# Designing an antibody Fv against a cupin domain-containing protein

The target is a cupin domain-containing protein from Bacillota: MTNPNRNFELFKVEVKPHCEYNSDGHAPKTQEYILVARGELTIQLATGKYVLKEGDSIHFDCYLPHIFINHLDTMLEFTDIIYYL

The starting Fv, numbered sequentially along each of VH and VL: VH: EVQLVQSGAEVKKPGASVKVSCEASGYTYDYHYDNWVRQATGQGPEWMGWMFLSSGYPGYAQKFQGRVTLTGDTSISTAYMELSSLRSEDTAVYYCARELLPVGAKPKPKEELWGRGTLVTVSS VL: DIVMTQSPSILSASVGDRVTITCRASQTIYNYLAWYQQKPAEAPKLLIYKASTLQSGVPSRFSGSGSGTEFTLTISSLQPDDFGIYYCQQDINLKLNFGQGTKVEIK

Every structure and binding outcome here is a prediction from a modelled interface, not a measurement.

## The third loops of VH and VL

What happens when VH A105S adds a hydroxyl to CDR-H3?

Result: The calculation rates this mutant about level with the parent sequence, meaning the best design so far. Serine keeps alanine's contact with target I58 and adds a hydrogen bond to the backbone of target S57. Lost VL contacts with target Q44 and K49 may offset that gain. Alanine stays.

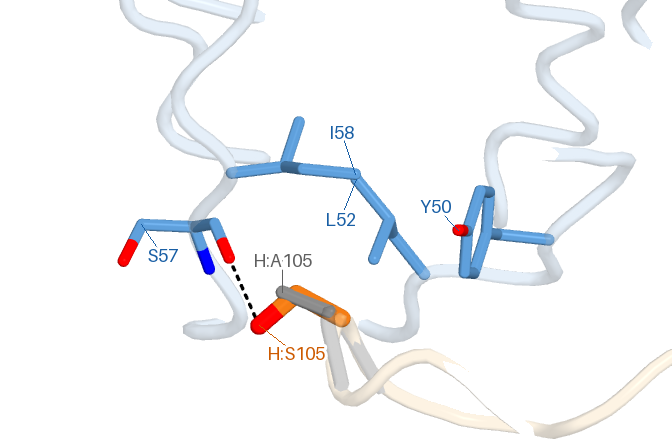
VH A105S near target S57 and I58, with the old side chain gray, the new one orange and target residues blue. Here and below, any dashes link polar atoms that lie close in one sampled model; the text goes by what most predictions agree on, which may be fewer bonds.

How does VL I92V, a shorter side chain in CDR-L3, compare?

Result: The modelled interaction is essentially unchanged. Both residues hydrogen-bond to target Q44 through their backbone, which the replacement leaves intact. Isoleucine stays.

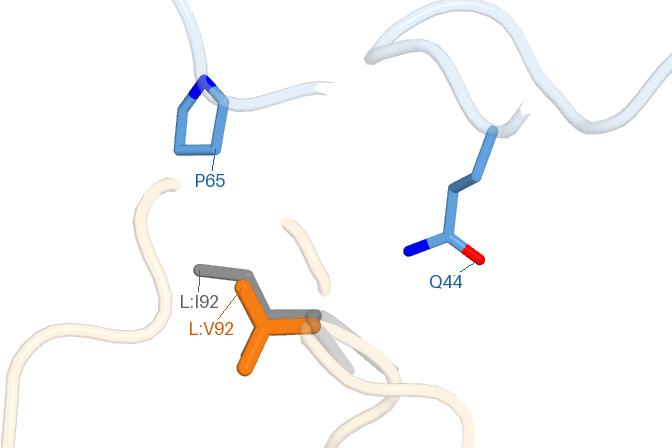
VL I92V beside target Q44 and P65.

## Around target H71 and Q44

What follows from pairing VH Y57E in CDR-H2 with VL N93R in CDR-L3?

Result: The mutant is favored by the calculation and becomes the parent sequence. VH Y57 only rested against target H18, whereas glutamate touches and hydrogen-bonds to both H18 and H71. VL N93 hardly reached the target, but arginine forms a salt bridge with target D24 and takes over the backbone bond to Q44 from VL I92. This mutant alone cannot divide the credit.

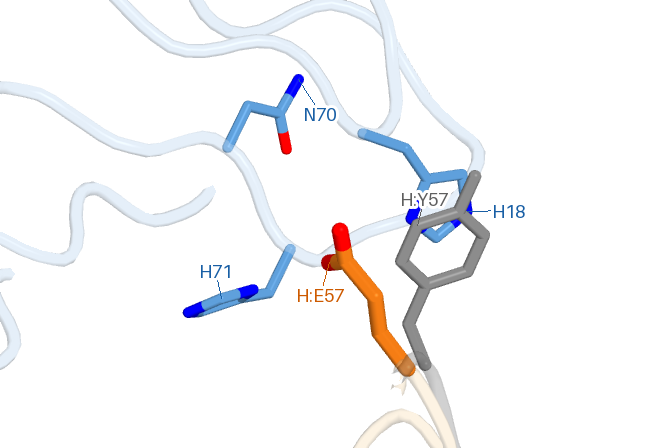
VH Y57E among target H18, N70 and H71.

What does VH E57Y do while VL R93 stays in place?

Result: The modelled interaction gets weaker. Tyrosine again touches only target H18, giving up the hydrogen bonds and the reach to H71. Glutamate therefore contributes in its own right, and it is kept.

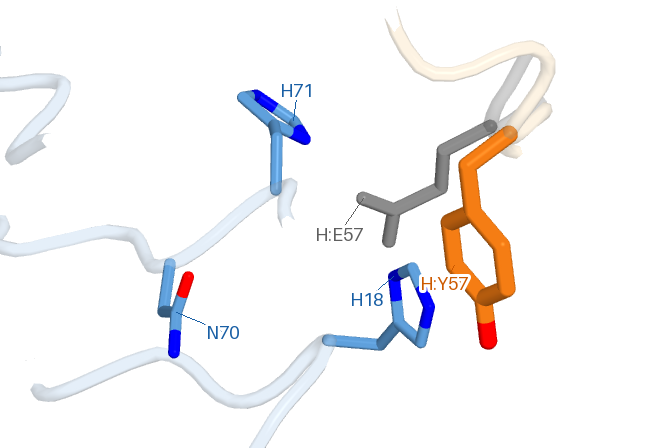
VH E57Y among target H18, N70 and H71.

How does CDR-H1 respond to VH Y33L?

Result: By the model, this mutant is less likely to bind. Tyrosine lay against target T42, K49 and H71 and hydrogen-bonded to H71. Leucine, shorter and without a hydroxyl, keeps only K49, which suggests that reaching H71 matters here too. Tyrosine stays.

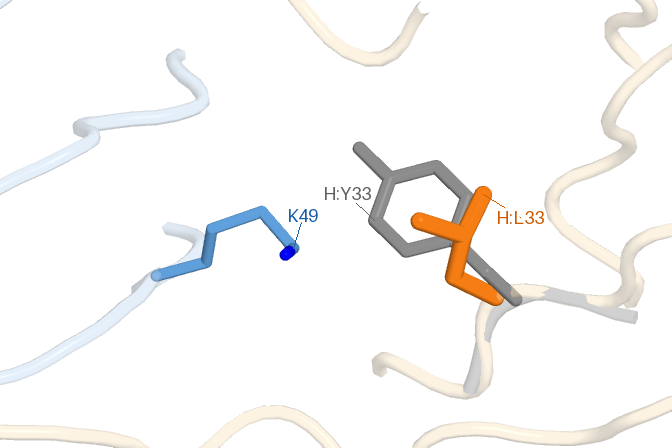
VH Y33L near target K49, with the old binder laid onto the new pose.

## CDR-H3 and the VL loops

What is the effect of removing a methyl group with VH A105G?

Result: The calculation strongly disfavors it. The model cannot place this mutant reliably, so its contacts are unknown. Alanine and serine both touch target I58. Glycine has no side chain to do so and may also loosen the loop. Alanine is retained.

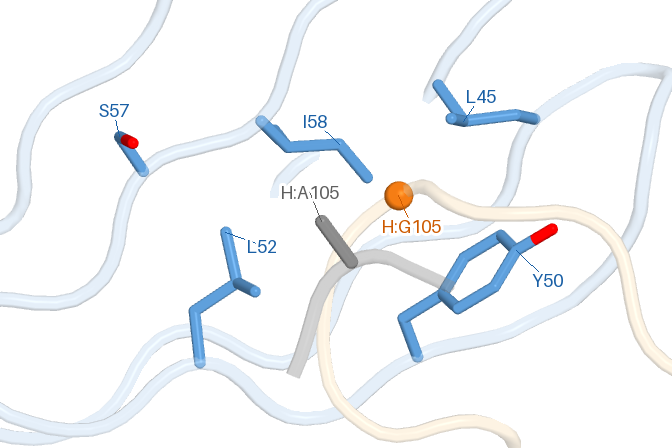
VH A105G laid onto the earlier pose, near target L45, Y50, L52 and I58.

And removing a hydroxyl from CDR-L1 with VL Y32F?

Result: The modelled interaction gets stronger, and phenylalanine is carried forward. The ring still lies against target Q44, L45, A46 and P65, although tyrosine's hydrogen bonds to the A46 and P65 backbone are gone. VL Y30 gains a hydrogen bond to target D24, and VL K50 one to the T47 backbone, while VH Y33 loses some packing. Perhaps the plain ring lets neighboring residues settle better.

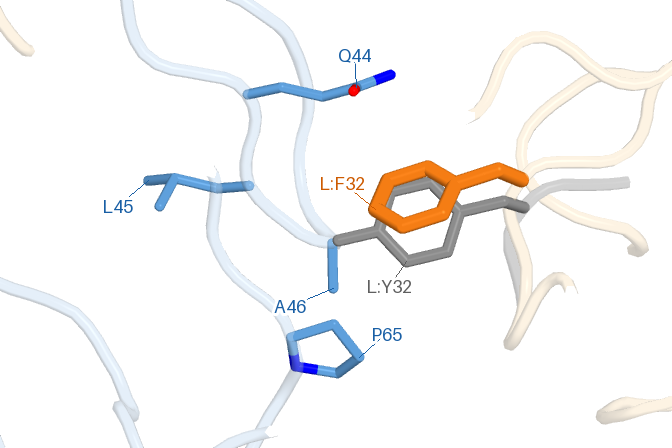
VL Y32F against target Q44, L45, A46 and P65.

How do the larger side chains of VH P102W and VH G104Q fare together?

Result: This mutant is less likely to bind, by the model, and is dropped. Tryptophan keeps proline's contact with target Y50 and its backbone bond to V51, adding another to K49. Glutamine, however, only grazes target V51, where glycine made a backbone hydrogen bond, and VH V103 loses target K53. Glycine may suit this close approach, but neither replacement is tested alone.

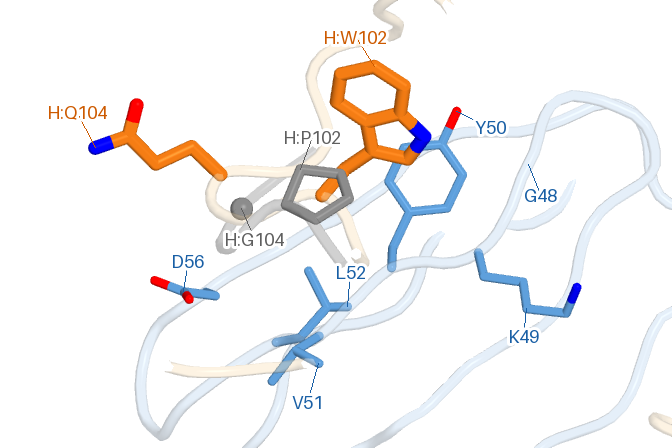
VH P102W and G104Q along target K49, Y50 and V51.

What does VL R93T change?

Result: It is disfavored by the calculation. In the current parent sequence, arginine lies against target N22 and I67 while its backbone bonds to Q44. Threonine merely brushes Q44 and appears too short to cover that surface, though VL I92 recovers its own backbone bond. Arginine stays.

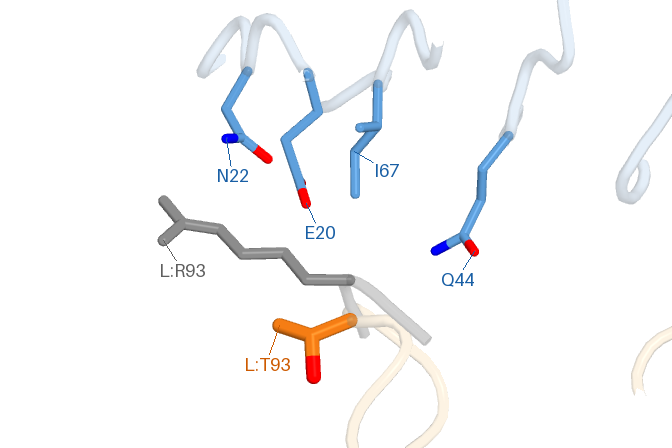
VL R93T near target E20, N22, Q44 and I67.

## The first and second loops

What comes of placing a large ring in CDR-H2 with VH S55W?

Result: The modelled interaction weakens. Serine touched target H71 and hydrogen-bonded to its backbone. Tryptophan does neither and leans on target L72 instead, apparently a poor exchange for a short polar contact. Serine stays.

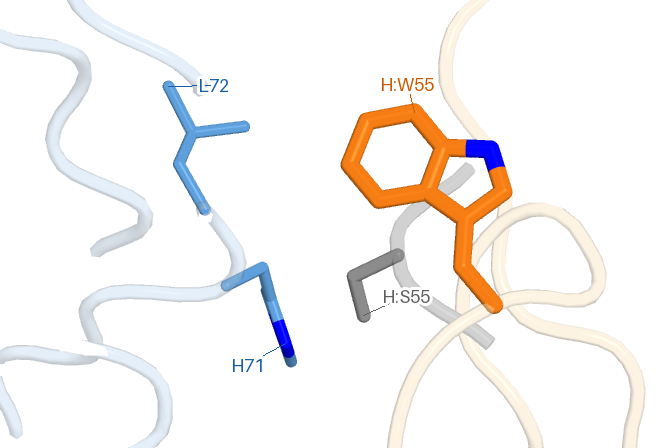
VH S55W near target H71 and L72, with the old binder laid onto the new pose.

How does VL F32G compare with the parent sequence?

Result: By the model, it is far less likely to bind, and no dependable arrangement emerges. Glycine removes the ring that covered target Q44, L45, A46 and P65. Alongside VL Y32F, this suggests that the ring is the useful part of the side chain. Phenylalanine stays.

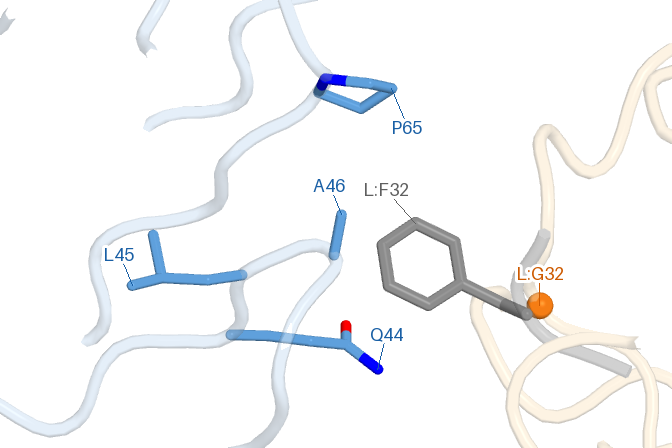
VL F32G laid onto the earlier pose, beside target Q44, L45, A46 and P65.

What happens when VH Y31N, Y33W and F52I arrive together?

Result: The calculation strongly disfavors the mutant, and it is set aside. VH Y31 had hydrogen-bonded to target E40 and K53 and lain against V51, while VH Y33 and F52 both met target H71. Changing these rings together may disrupt both patches, but the new complex is too uncertain to single out a cause.

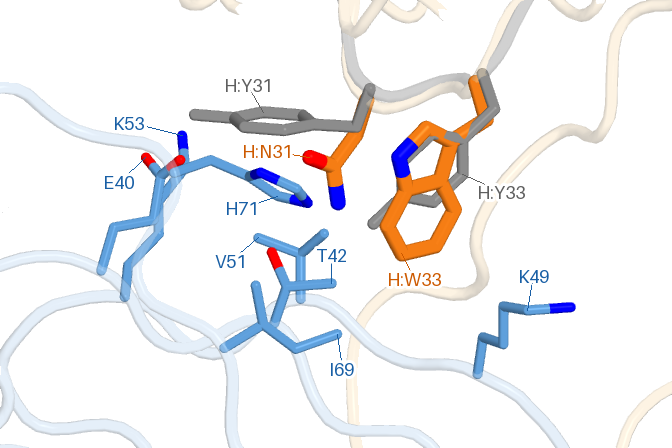
VH Y33W and Y31N laid onto the earlier pose, near target E40, V51, K53 and H71.

## The polar edges

What does VL I92Y bring to CDR-L3?

Result: The mutant is favored by the calculation and becomes the parent sequence. Isoleucine only skimmed target Q44 and I67. Tyrosine rests on I67 and hydrogen-bonds to target N22 and D24, while VL R93 gains a salt bridge with target E20. A long ring with a polar tip seems to reach what isoleucine and valine could not.

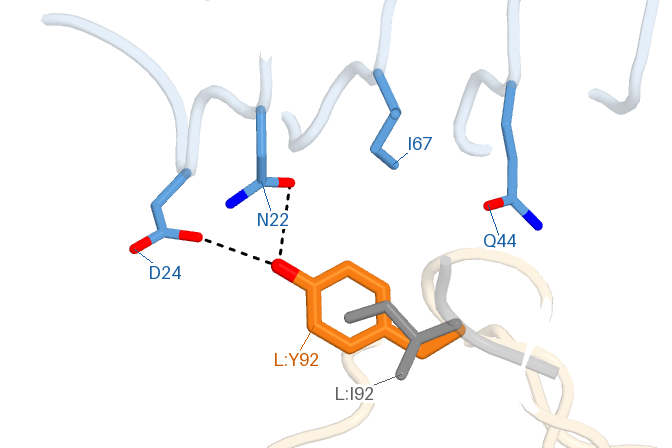
VL I92Y among target N22, D24, Q44 and I67.

What is the effect of a positive charge from VH S54R?

Result: The calculation shows no clear preference. Serine had no consistent partner, and arginine forms a salt bridge with target E40. However, VH Y31 loses its packing against E40, VH S55 against target H71, and VH P102 against target Y50. The changes may cancel, and serine stays.

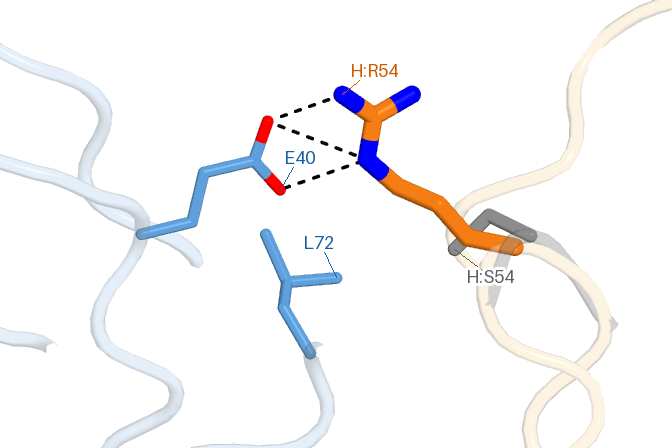
VH S54R near target E40 and L72.

What if VH E57Y and VL R93N restore both starting residues?

Result: The modelled interaction gets much weaker. Tyrosine again reaches only target H18. Asparagine makes no lasting contact, giving up arginine's salt bridge with target E20, its contacts with N22 and I67, and its backbone bond to Q44. VL Y92 picks up that bond but loses target N22. The drop fits the earlier single replacements at both positions, and neither change is kept.

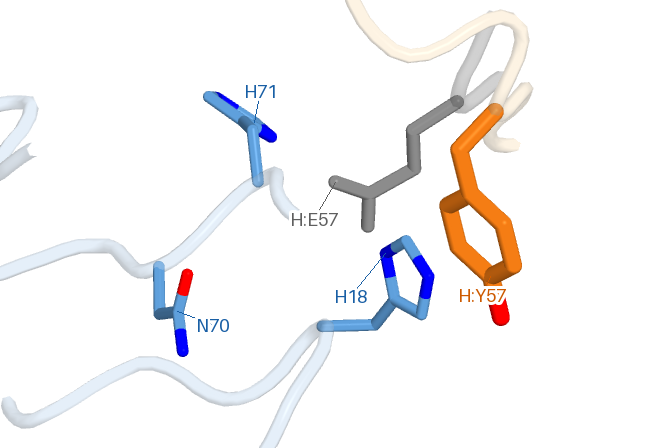
VH E57Y with target H18, N70 and H71.

## CDR-H2 and CDR-H3

How does the combination VH E57H, P102N and A105S perform?

Result: This mutant is more likely to bind, by the model, and all three replacements enter the parent sequence. Histidine touches target H18 and H71, keeping the hydrogen bond to H71 but not to H18. Asparagine preserves proline's contacts with target Y50 and V51 and adds hydrogen bonds to the K49 backbone. Serine still touches target I58. VH A105S was neutral in an earlier setting, but the gain cannot be assigned to any one replacement.

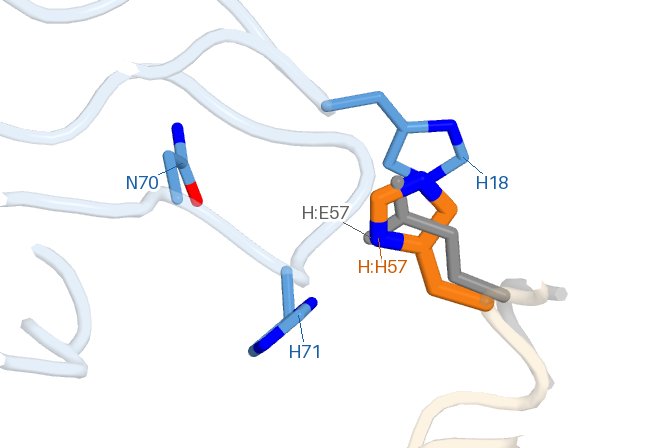
VH E57H beside target H18, N70 and H71.

What does a nonpolar ring do in VH H57F?

Result: The calculation disfavors it. Phenylalanine touches target H18 but loses both the contact and the hydrogen bond with H71. VH F52 also loses target V51. Histidine stays.

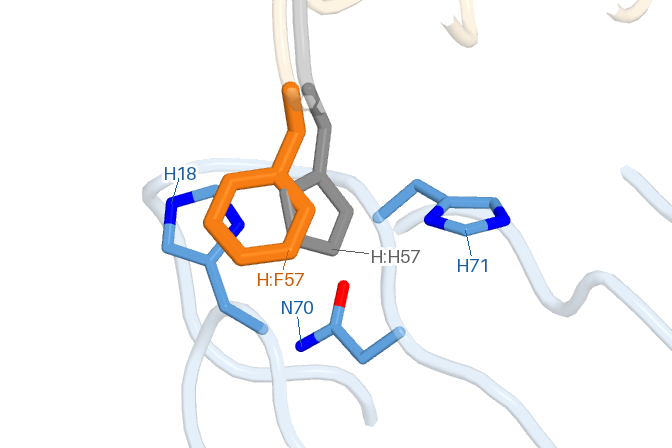
VH H57F beside target H18, N70 and H71.

And a ring bearing a hydroxyl, in VH H57Y?

Result: The modelled interaction gets weaker, so histidine remains. Tyrosine can form hydrogen bonds, yet it again meets only target H18. This position seems to need a polar group placed where it can engage target H71, as glutamate and histidine provide.

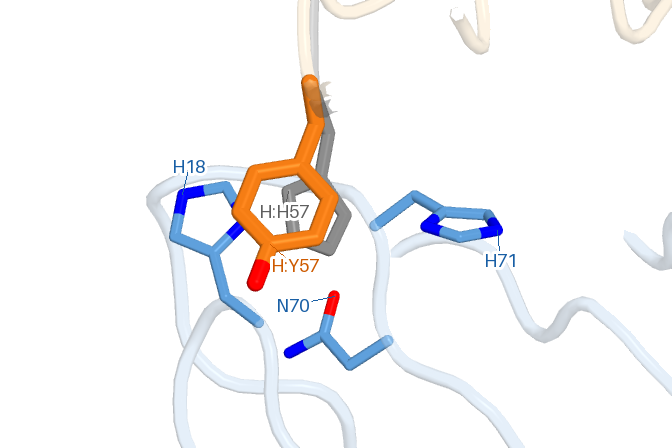
VH H57Y beside target H18, N70 and H71.

## What the target wants

The best design carries VH Y57H, P102N and A105S with VL Y32F, I92Y and N93R. It has a confidently modelled interface and is strongly favored by the calculation over the start.

Its sequence is: VH: EVQLVQSGAEVKKPGASVKVSCEASGYTYDYHYDNWVRQATGQGPEWMGWMFLSSGHPGYAQKFQGRVTLTGDTSISTAYMELSSLRSEDTAVYYCARELLNVGSKPKPKEELWGRGTLVTVSS VL: DIVMTQSPSILSASVGDRVTITCRASQTIYNFLAWYQQKPAEAPKLLIYKASTLQSGVPSRFSGSGSGTEFTLTISSLQPDDFGIYYCQQDYRLKLNFGQGTKVEIK

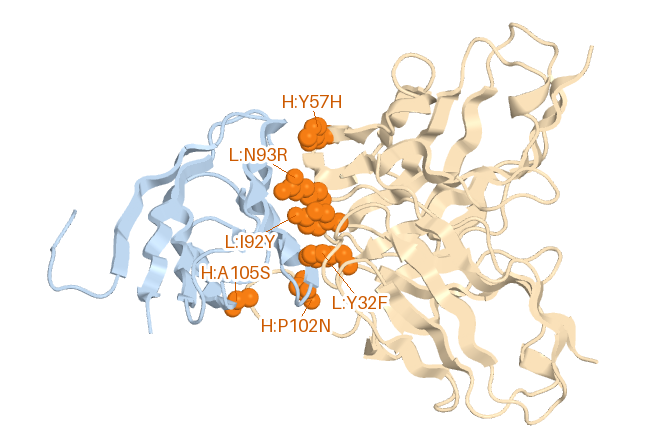
The whole final complex, with the target pale blue, the binder pale orange and side chains that differ from the start as orange spheres.

Around target H71, the predictions favor hydrogen-bonding side chains of the right reach: tyrosine at VH 33, serine at VH 55, and histidine or glutamate at VH 57. VH W50 and F52 add aromatic contacts there, while VH Y31 meets target E40 and K53.

Along the target strand from K49 to V51, the favored design uses backbone hydrogen bonds from VH N102 and G104, with alanine or serine at VH 105 against target I58. VH E99 and VL D91 form salt bridges with target K49, though neither is varied here.

On the VL side, the predictions favor phenylalanine at 32, covering target Q44 to A46 and P65. Tyrosine at 92 and arginine at 93 supply long, polar-tipped side chains for the surface around target N22, D24 and I67.

The predictions argue against glycine at VH 105 or VL 32, leucine at VH 33, tryptophan at VH 55, phenylalanine or tyrosine at VH 57, and short side chains at VL 93. They also disfavor the tested joint replacements at VH 102 and 104, and at VH 31, 33 and 52. An added hydrogen bond or salt bridge can bring no predicted gain when neighboring contacts are lost with it.